# Salt bridges around a greasy patch: a nanobody on FliT

The surface of FliT considered here poses a mixed chemical problem. Small and greasy side chains lie along its helices, but acidic and basic residues crowd in around them. A binder has to bury the greasy part without leaving charges unpaired, and a side chain that suits one spot may be wrong a few ångströms away. FliT is a flagellar export chaperone, and the version used here comes from Ectothiorhodospira haloalkaliphila. The binder is a nanobody, a single antibody domain that makes contact through its three CDR loops and some of its framework.

Everything reported below, structures and binding effects alike, was computed, and none of it was measured in a laboratory.

Target sequence, FliT: MGQGVEDVLAAAAELERLARQRITWARRGEWDALVESEARRGELAARIRVDVFEGRDDLGRSLADRLTRIRDLDEELVPLLEQARDELAVELQKVQKKAAGARAYDRTSRGEKG

Starting nanobody sequence: EVQLVESGGGVVQPGGSLRLSCAASGSIFSDYLVAWYRQAPGKQRELVALITSRGVIDSADSVKGRFTISRVNAKDTVYLQMNSLRPEDTALYYCYMDNIGRPGGPQYWGQGTLVTVSS

Backbone model:
């Protein structure tokens, strides 16, 4: 019972530290570190049990405030990921256009007729 | 019954330091989570720092790196070392003890010690 409260407090604190670190990784483009952190994030999140704080309103509110901060950090991460996705899509289009142009040029140079 | 007595509050300039103490009268200190809360005028009481019986520590982001909580179970005493104090740290500081080993277990509050950070 009391071990449950301590375990949740420790896991929530670590989850917030990880959430802040993931923002830093995203801003620096360190995507491998961010992806590798998903397993640990899931393990920590699975330990969060609010029911063990029944009858402890001040501790429960402190946990709720922390969980709100974690949610806000995770929401901040979303636009960073969307920007990276959009940048990759733009680069893929450039590669596809360059490859298509090279194929058209190569066919013309060899005297091939469509 | 457990009574909590805080001490160490006072008036200090920005950048200064204070050490708060909370002594518990009675027994059964070793199984308790111990925390410091603070309340500024017109604001809700907020967690400053806590330490569990197994040594798990948590603190508010606003005080991380500046405040350190510690406990000495043999003396039934908890401390809050407050460094690099800022005007926004001005508040009534409360000691809190919670027997988290019991569902709905006893929770105790001190009467508070005033910290004023003012130039």
């Amino acid at each position: 019972m009391g071990q449950g409260v301590e375990d949740v407090l420790a896991a929530a604190a670590e989850l917030e530290r990880l959430a802040r670190q993931r923002i830093t990784w995203a801003r620096r483009g360190e995507w491998d570190a961010l992806v590798e952190s998903e397993a640990r994030r899931g393990e920590l999140a699975a330990r969060i049990r609010v029911d063990v704080f029944e009858g402890r309103d001040d501790l429960g509110r402190s946990l709720a405030d922390r969980l709100t901060r974690i949610r806000d950090l995770d929401e901040e991460l979303v636009p960073l990921l969307e920007q990276a996705r959009d940048e990759l899509a733009v680069e893929l289009q450039k590669v596809q256009k360059k490859a298509a142009g090279a194929r058209a040029y190569d066919r013309t140079s060899r005297g091939e007729k469509g | 019954e457990v009574q909590l007595v805080e001490s160490g509050g006072g008036v200090v300039q920005p950048g200064g330091s204070l050490r708060l103490s909370c002594a518990a009268s009675g027994s059964i200190f070793s199984d308790y989570l111990v925390a410091w809360y603070r309340q500024a005028p017109g604001k809700q009481r907020e967690l400053v720092a806590l330490i569990t019986s197994r040594g798990v520590i948590d603190s508010a982001d606003s005080v991380k790196g500046r405040f350190t909580i510690s406990r000495v179970n043999a003396k039934d005493t908890v401390y809050l070392q407050m460094n690099s104090l800022r005007p926004e740290d001005t508040a009534l500081y409360y000691c809190y003890m919670d027997n988290i080993g019991r569902p709905g277990g006893p929770q105790y509050w001190g009467q508070g010690t005033l910290v004023t950070v003012s130039s």

Residues are counted straight along each chain, not by an antibody numbering scheme.

In the starting model, CDR2 of the nanobody lay on the target's helices. Its Arg54 formed salt bridges with target Glu6 and Asp7, its Asp58 paired with target Arg66, and its Val56 packed on target Ala10. CDR3 covered the loop at target Arg56, where binder Asp98 made a salt bridge, and its Ile100 reached target Gly2, Val5 and Glu6. Leu33 in CDR1 and Tyr96 in CDR3 both packed on target Leu59. Each mutation below was made on the incumbent, the best design at that point.

## The CDR2 face and the target's helices

Step 1 was D58F, near the end of CDR2. It was predicted to be deleterious, and the incumbent stayed. The original aspartate formed a salt bridge with target Arg66. Phenylalanine has no charge to offer that arginine, which probably accounts for much of the loss, although the model could not place the mutant reliably and its new contacts are unknown.

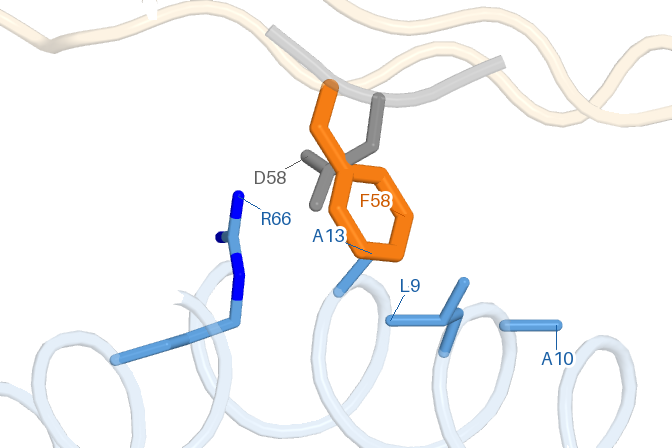
Close-up of D58F with the old side chain in gray, the new one in orange and target residues Leu9, Ala10, Ala13 and Arg66 in blue. The close-ups each come from a single predicted structure, whose polar contacts are dashed; the discussion ignores those that don't recur across predictions.

Step 2 was L50Q, at the start of CDR2. The mutation was predicted to destabilize the complex severely, so it was not carried forward. Leu50 had made only light contact with target Leu9 and Leu59, yet both of those neighbors are greasy. Glutamine puts a polar amide beside them, a likely mismatch. Here too the mutant had no dependable modelled position.

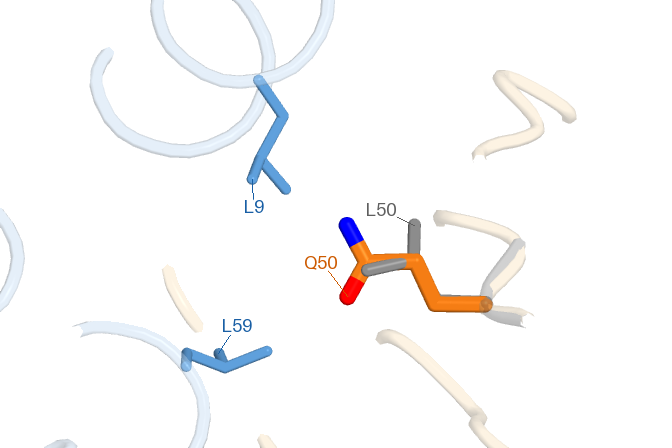
Close-up of L50Q, with the variant laid onto the earlier design's pose, beside target Leu9 and Leu59.

Step 3 was R54M, in the middle of CDR2. The mutant was expected to be a weaker binder, and the incumbent was kept. Arg54 had packed on target Glu6, formed salt bridges with Glu6 and Asp7, and hydrogen-bonded to Glu6 through its backbone. Methionine still packed on Glu6, but the salt bridges and the backbone bond were gone. Binder Ile100 also lost its contacts with target Gly2. The simplest inference is that an uncharged side chain cannot satisfy two neighboring acids.

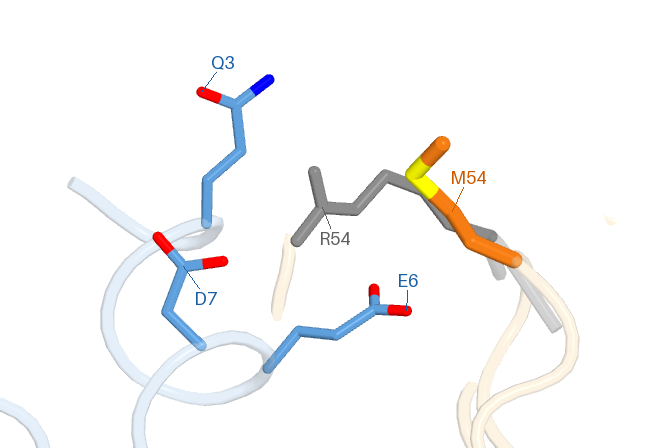
Close-up of R54M with target Gln3, Glu6 and Asp7.

## CDR3 over the Arg56 loop

Step 4 was D98Y, in CDR3. Predicted affinity decreased sharply, and the design went no further. Asp98 had packed on target Arg56 and formed a salt bridge with it. Tyrosine is larger and aromatic but carries no negative charge, so the loss of that pairing is the likely problem. No trustworthy arrangement of the mutant complex emerged to show what the tyrosine did instead.

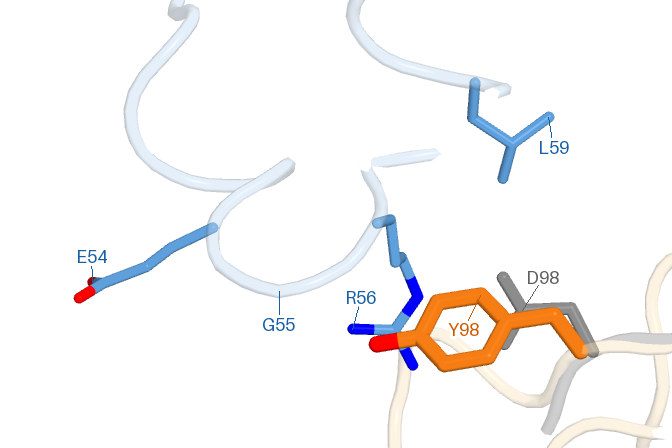
Close-up of D98Y, with the variant laid onto the earlier design's pose, near target Glu54, Gly55, Arg56 and Leu59.

Step 5 was I100L, also in CDR3. This mutation was predicted to be beneficial, and it became part of the new incumbent. Isoleucine had packed on target Gly2, Val5 and Glu6, with a backbone-to-backbone hydrogen bond to Gly2. Leucine kept all of that and added packing on target Arg56. The two side chains are equally greasy and differ only in shape, so the extra reach probably comes from where leucine branches.

The surroundings shifted as well. Binder Tyr37 gained a hydrogen bond to target Asp58, Ser53 gained one to Glu6, and the backbone of Ile57 gained one to Arg66. In exchange, Thr52 and the backbone of Arg54 lost their hydrogen bonds to Glu6, and Leu47 lost its packing on Ser62.

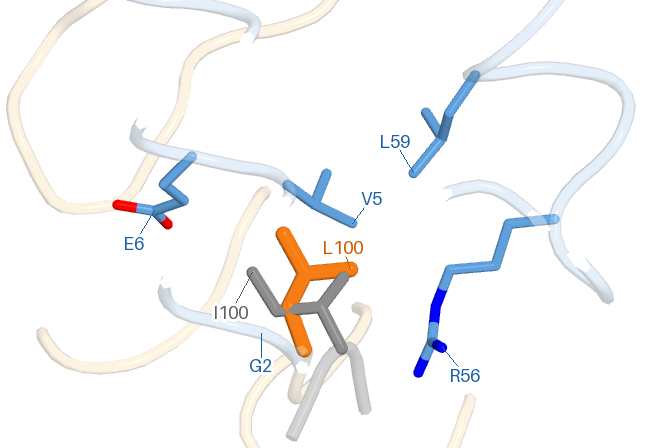
Close-up of I100L with target Gly2, Val5, Glu6, Arg56 and Leu59.

Step 6 was R102E, two residues further along CDR3. It was predicted to be deleterious, leaving the I100L design as the incumbent. Arg102 had only brushed target Arg56, whereas Glu102 made a backbone hydrogen bond to it. That local change looks favorable and does not explain the result. Elsewhere, the hydrogen bonds from binder Tyr37, Ser53 and Ile57 disappeared, while Asp61 gained a salt bridge with target Arg20 but also came near the like-charged Glu16. The lost hydrogen bonds may account for the weaker prediction, though the link to residue 102 is unclear.

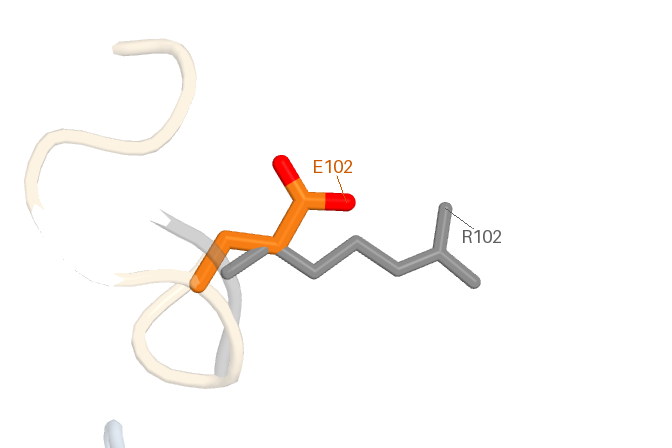
Close-up of R102E, where no target residue is close enough to be drawn.

## CDR2 again, from the greasy patch to the arginines

Step 7 was L50K, which returned to the start of CDR2. The complex was predicted to be strongly destabilized, and the mutation was dropped. In the incumbent, Leu50 lightly touched target Leu59 and Ser62. Lysine brings a positive charge to a spot lined mainly by greasy side chains, and burying that charge is probably costly. As with glutamine at this position, the mutant could not be placed with confidence.

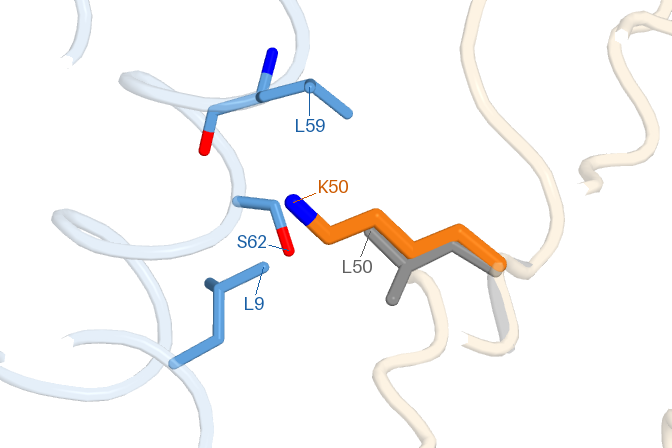
Close-up of L50K, with the variant laid onto the earlier design's pose, near target Leu9, Leu59 and Ser62.

Step 8 was D58A. The mutant was expected to be a much weaker binder, so the incumbent was unchanged. By this stage Asp58 was forming salt bridges with both target Arg66 and Arg69, packing on Arg66 and hydrogen-bonding to Ser62. Alanine kept only a faint touch on Arg66. Neither alanine nor the earlier phenylalanine carries a negative charge, and both were predicted to be harmful, which fits a need for an acid facing the two arginines. Some hydrogen bonds nearby were also exchanged for others, so the salt bridges may not be the whole story.

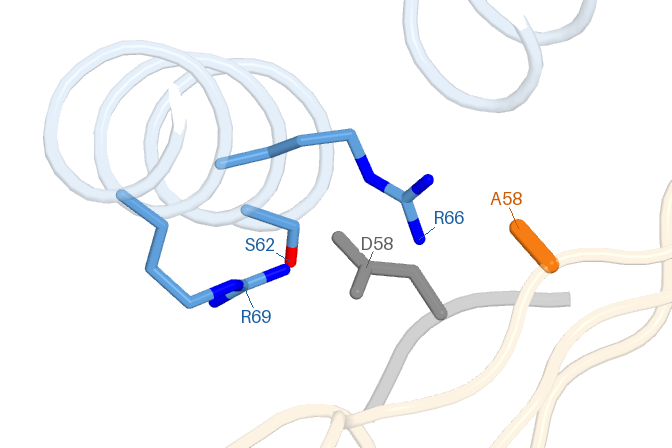
Close-up of D58A with target Ser62, Arg66 and Arg69.

Step 9 was I57T, next door in CDR2. Predicted affinity increased, and threonine was carried forward alongside Leu100. The only listed contact at this position, a backbone hydrogen bond to target Arg66, was the same before and after. The contacts therefore do not explain the gain. All that can be said is that a smaller, more polar side chain was favored here.

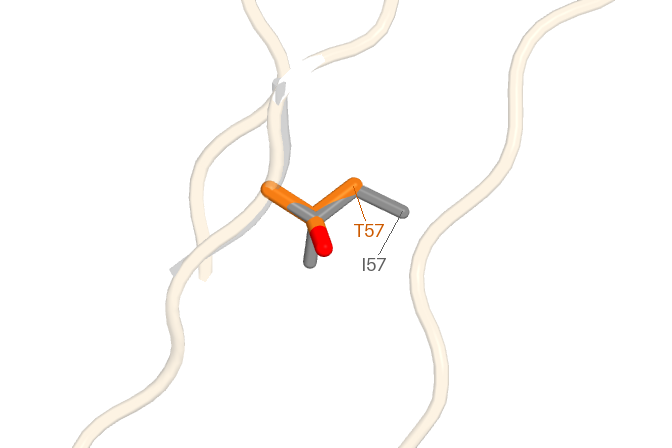
Close-up of I57T, where no target residue is close enough to be drawn.

## Target Arg56 and Leu59, between CDR3 and CDR2

Step 10 was D98S. It was predicted to be highly deleterious and was left behind. Serine is small and polar, but it cannot replace the charge that Asp98 held against target Arg56. The model again lost any clear placement of the binder.

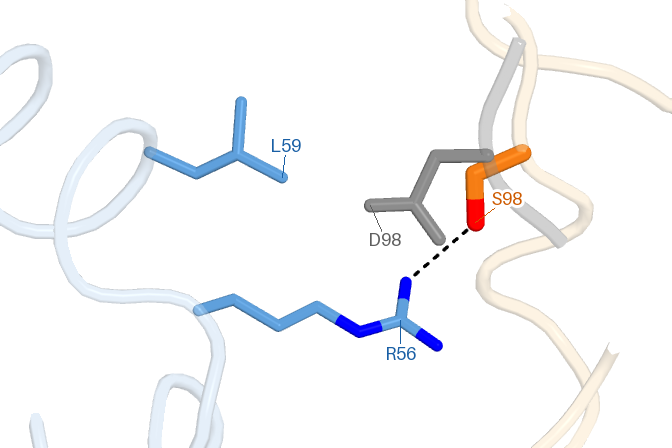
Close-up of D98S with target Arg56 and Leu59.

Step 11 was L50F. This one was predicted to stabilize the complex, and phenylalanine joined Leu100 and Thr57 in the incumbent. Leu50 had made only glancing contact with target Leu59 and Ser62, whereas Phe50 packed firmly on Leu9 and Leu59. A large aromatic ring probably covers this greasy pair better than leucine did. Thr52 and the backbone of Arg54 also regained hydrogen bonds to target Glu6, while Thr52 gave up its packing on Leu9 and Asp58 its hydrogen bond to Ser62.

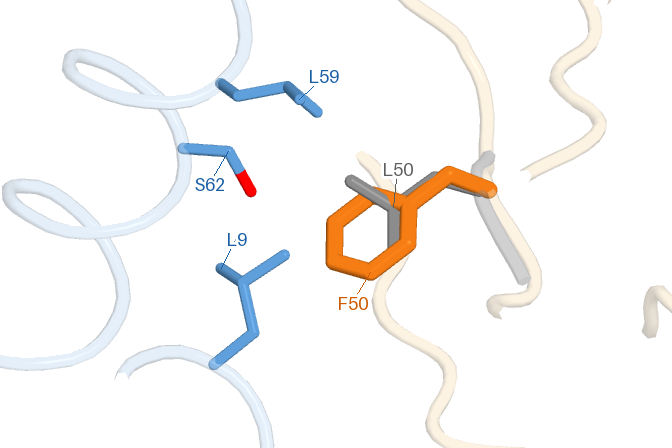
Close-up of L50F with target Leu9, Leu59 and Ser62.

Step 12 was L100F, in CDR3. The change was predicted to weaken binding, and Leu100 was retained. Leucine had packed on target Val5, Glu6 and Arg56. Phenylalanine held on to Val5 and Arg56 and reached Leu59, but left Glu6. Three hydrogen bonds vanished around it: Thr52 to Glu6, the Arg54 backbone to Glu6, and the Asn99 backbone to Arg56. The ring's extra bulk may have disturbed these neighbors, so more greasy contact did not mean a better prediction.

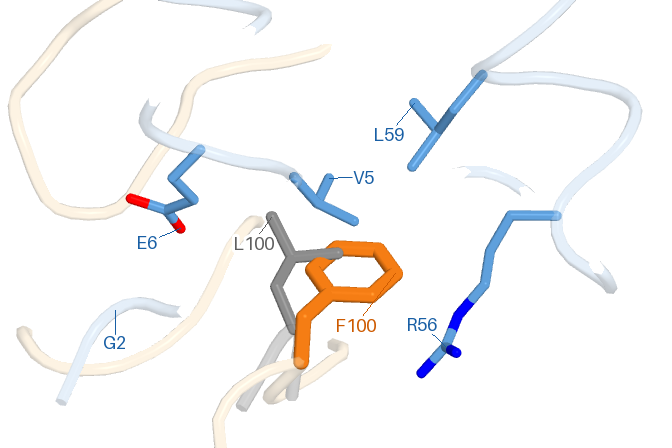
Close-up of L100F with target Gly2, Val5, Glu6, Arg56 and Leu59.

Step 13 was D98L. A large drop in predicted affinity followed, and Asp98 remained. Leucine is close to aspartate in size but has no charge, which again points to the missing partner for target Arg56. This mutant, too, lacked a dependable modelled pose.

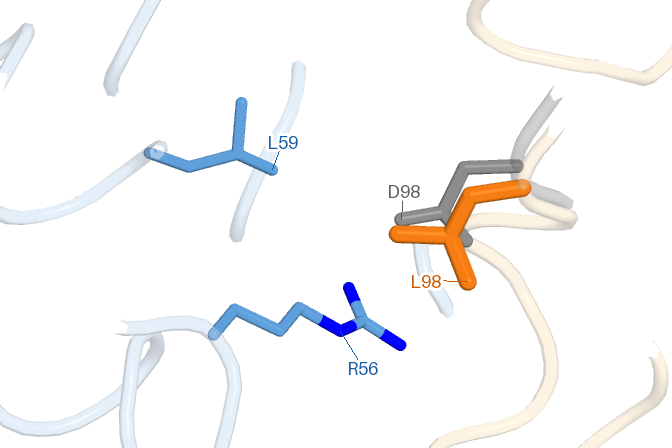
Close-up of D98L with target Arg56 and Leu59.

## The middle of CDR2 and the tip of CDR3

Step 14 was V56L, in CDR2. It was predicted to be strongly deleterious, and valine stayed. Val56 had packed on target Leu9 and Ala10; Leu56 packed on Leu9 and Ala13 instead. Backbone hydrogen bonds from Arg54 to Glu6 and from Thr57 to Arg66 were lost, as was the one from Thr52 to Glu6, against a single gain between Asp58 and Ser62. The added size probably shifted CDR2 at a place with little room to spare.

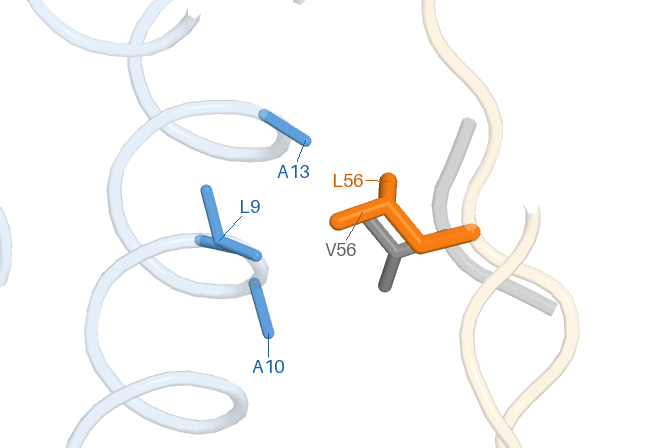
Close-up of V56L with target Leu9, Ala10 and Ala13.

Step 15 was G101R, in CDR3. The mutation was predicted to be neutral and was not adopted. Glycine had only grazed target Gly2, and arginine only grazed Arg56. With so little contact on either side of the change, a flat result is unsurprising.

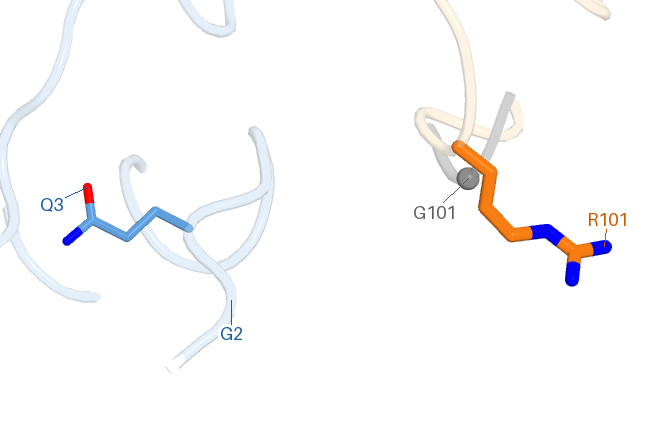
Close-up of G101R with target Gly2 and Gln3.

Step 16 was F50M. The mutant was expected to bind far more weakly, and Phe50 was kept. Methionine still packed on target Leu9 but no longer on Leu59, and the hydrogen bonds from Thr52 and the Arg54 backbone to Glu6 went with it. Methionine is greasy but not aromatic, so greasiness alone appears insufficient at this position.

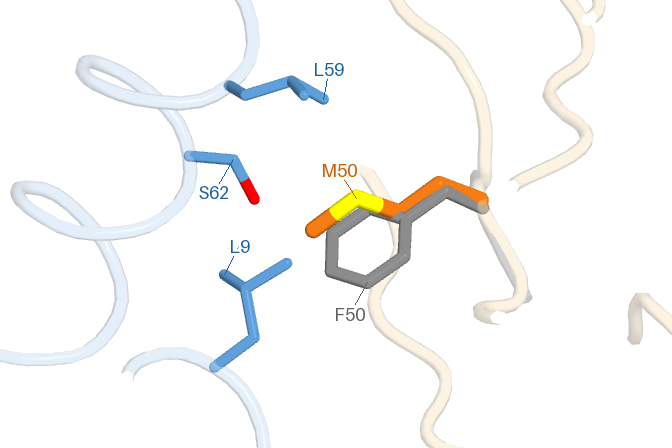
Close-up of F50M with target Leu9, Leu59 and Ser62.

Step 17 was G101K. Predicted affinity was essentially unchanged, and glycine remained. Lysine touched target Gly2 as lightly as glycine had, in line with the arginine result.

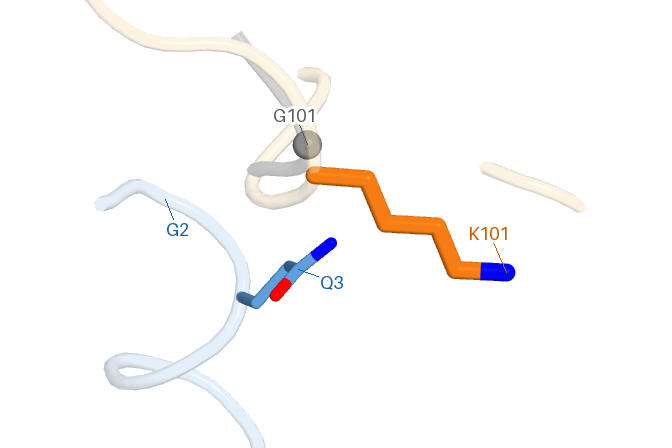
Close-up of G101K with target Gly2 and Gln3.

Step 18 was T52S, in CDR2. It was predicted to make no real difference, so the incumbent stood. Serine kept the hydrogen bond to target Glu6 but lost threonine's packing on it. The shared hydroxyl may be what matters most here.

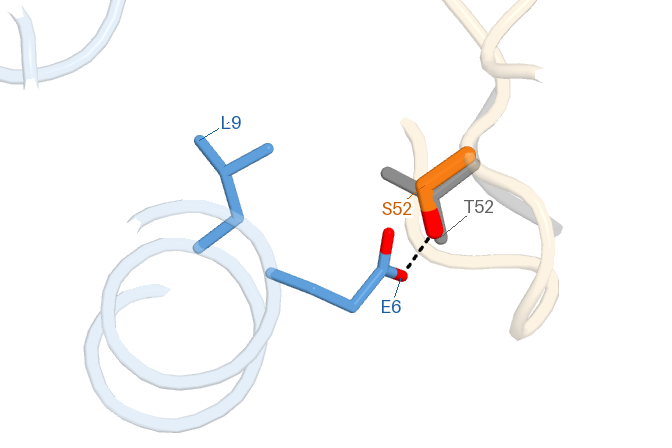
Close-up of T52S with target Glu6 and Leu9.

## The final interface

The best design overall carried I100L/I57T/L50F, and it was predicted to be a far stronger binder than the starting nanobody.

Final nanobody sequence: EVQLVESGGGVVQPGGSLRLSCAASGSIFSDYLVAWYRQAPGKQRELVAFITSRGVTDSADSVKGRFTISRVNAKDTVYLQMNSLRPEDTALYYCYMDNLGRPGGPQYWGQGTLVTVSS

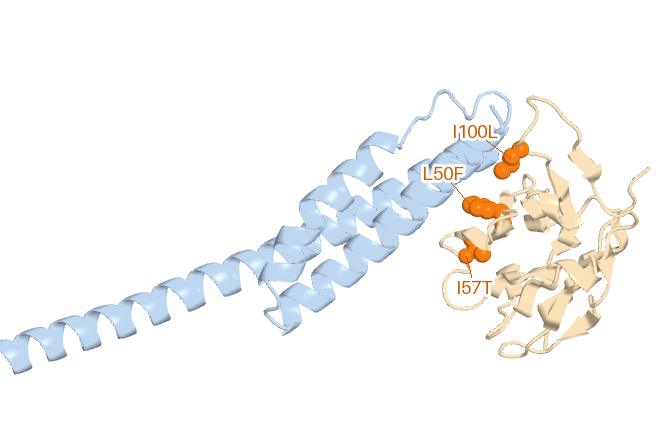
The whole final complex, with the target in pale blue, the binder in pale orange and the side chains that differ from the start as orange spheres.

## What this target wants from a binder

The predictions favor a binder that matches charge at the rim and fills the greasy center with the right shape. Binder position 98 should hold a negative charge against target Arg56, since tyrosine, serine and leucine all fared very badly there. Position 58 likewise favors an acid facing target Arg66 and Arg69. Glutamate was not tried at either place. Position 54 favors arginine, opposite target Glu6 and Asp7, over methionine.

Position 50 favors a large aromatic side chain over target Leu9 and Leu59. Leucine was weaker, and glutamine, lysine and methionine were much worse. Position 100 favors leucine over both isoleucine and phenylalanine, and position 56 favors valine over the larger leucine, so extra bulk is a risk even where the surface is greasy.

Other positions teach less. Threonine was preferred to isoleucine at 57 and arginine to glutamate at 102, but the contacts explain neither clearly. Position 52 tolerated either hydroxyl side chain, and position 101 accepted glycine, arginine or lysine. The predictions advise most strongly against removing the acids that face the target's arginines and against putting polar or charged groups over its leucines.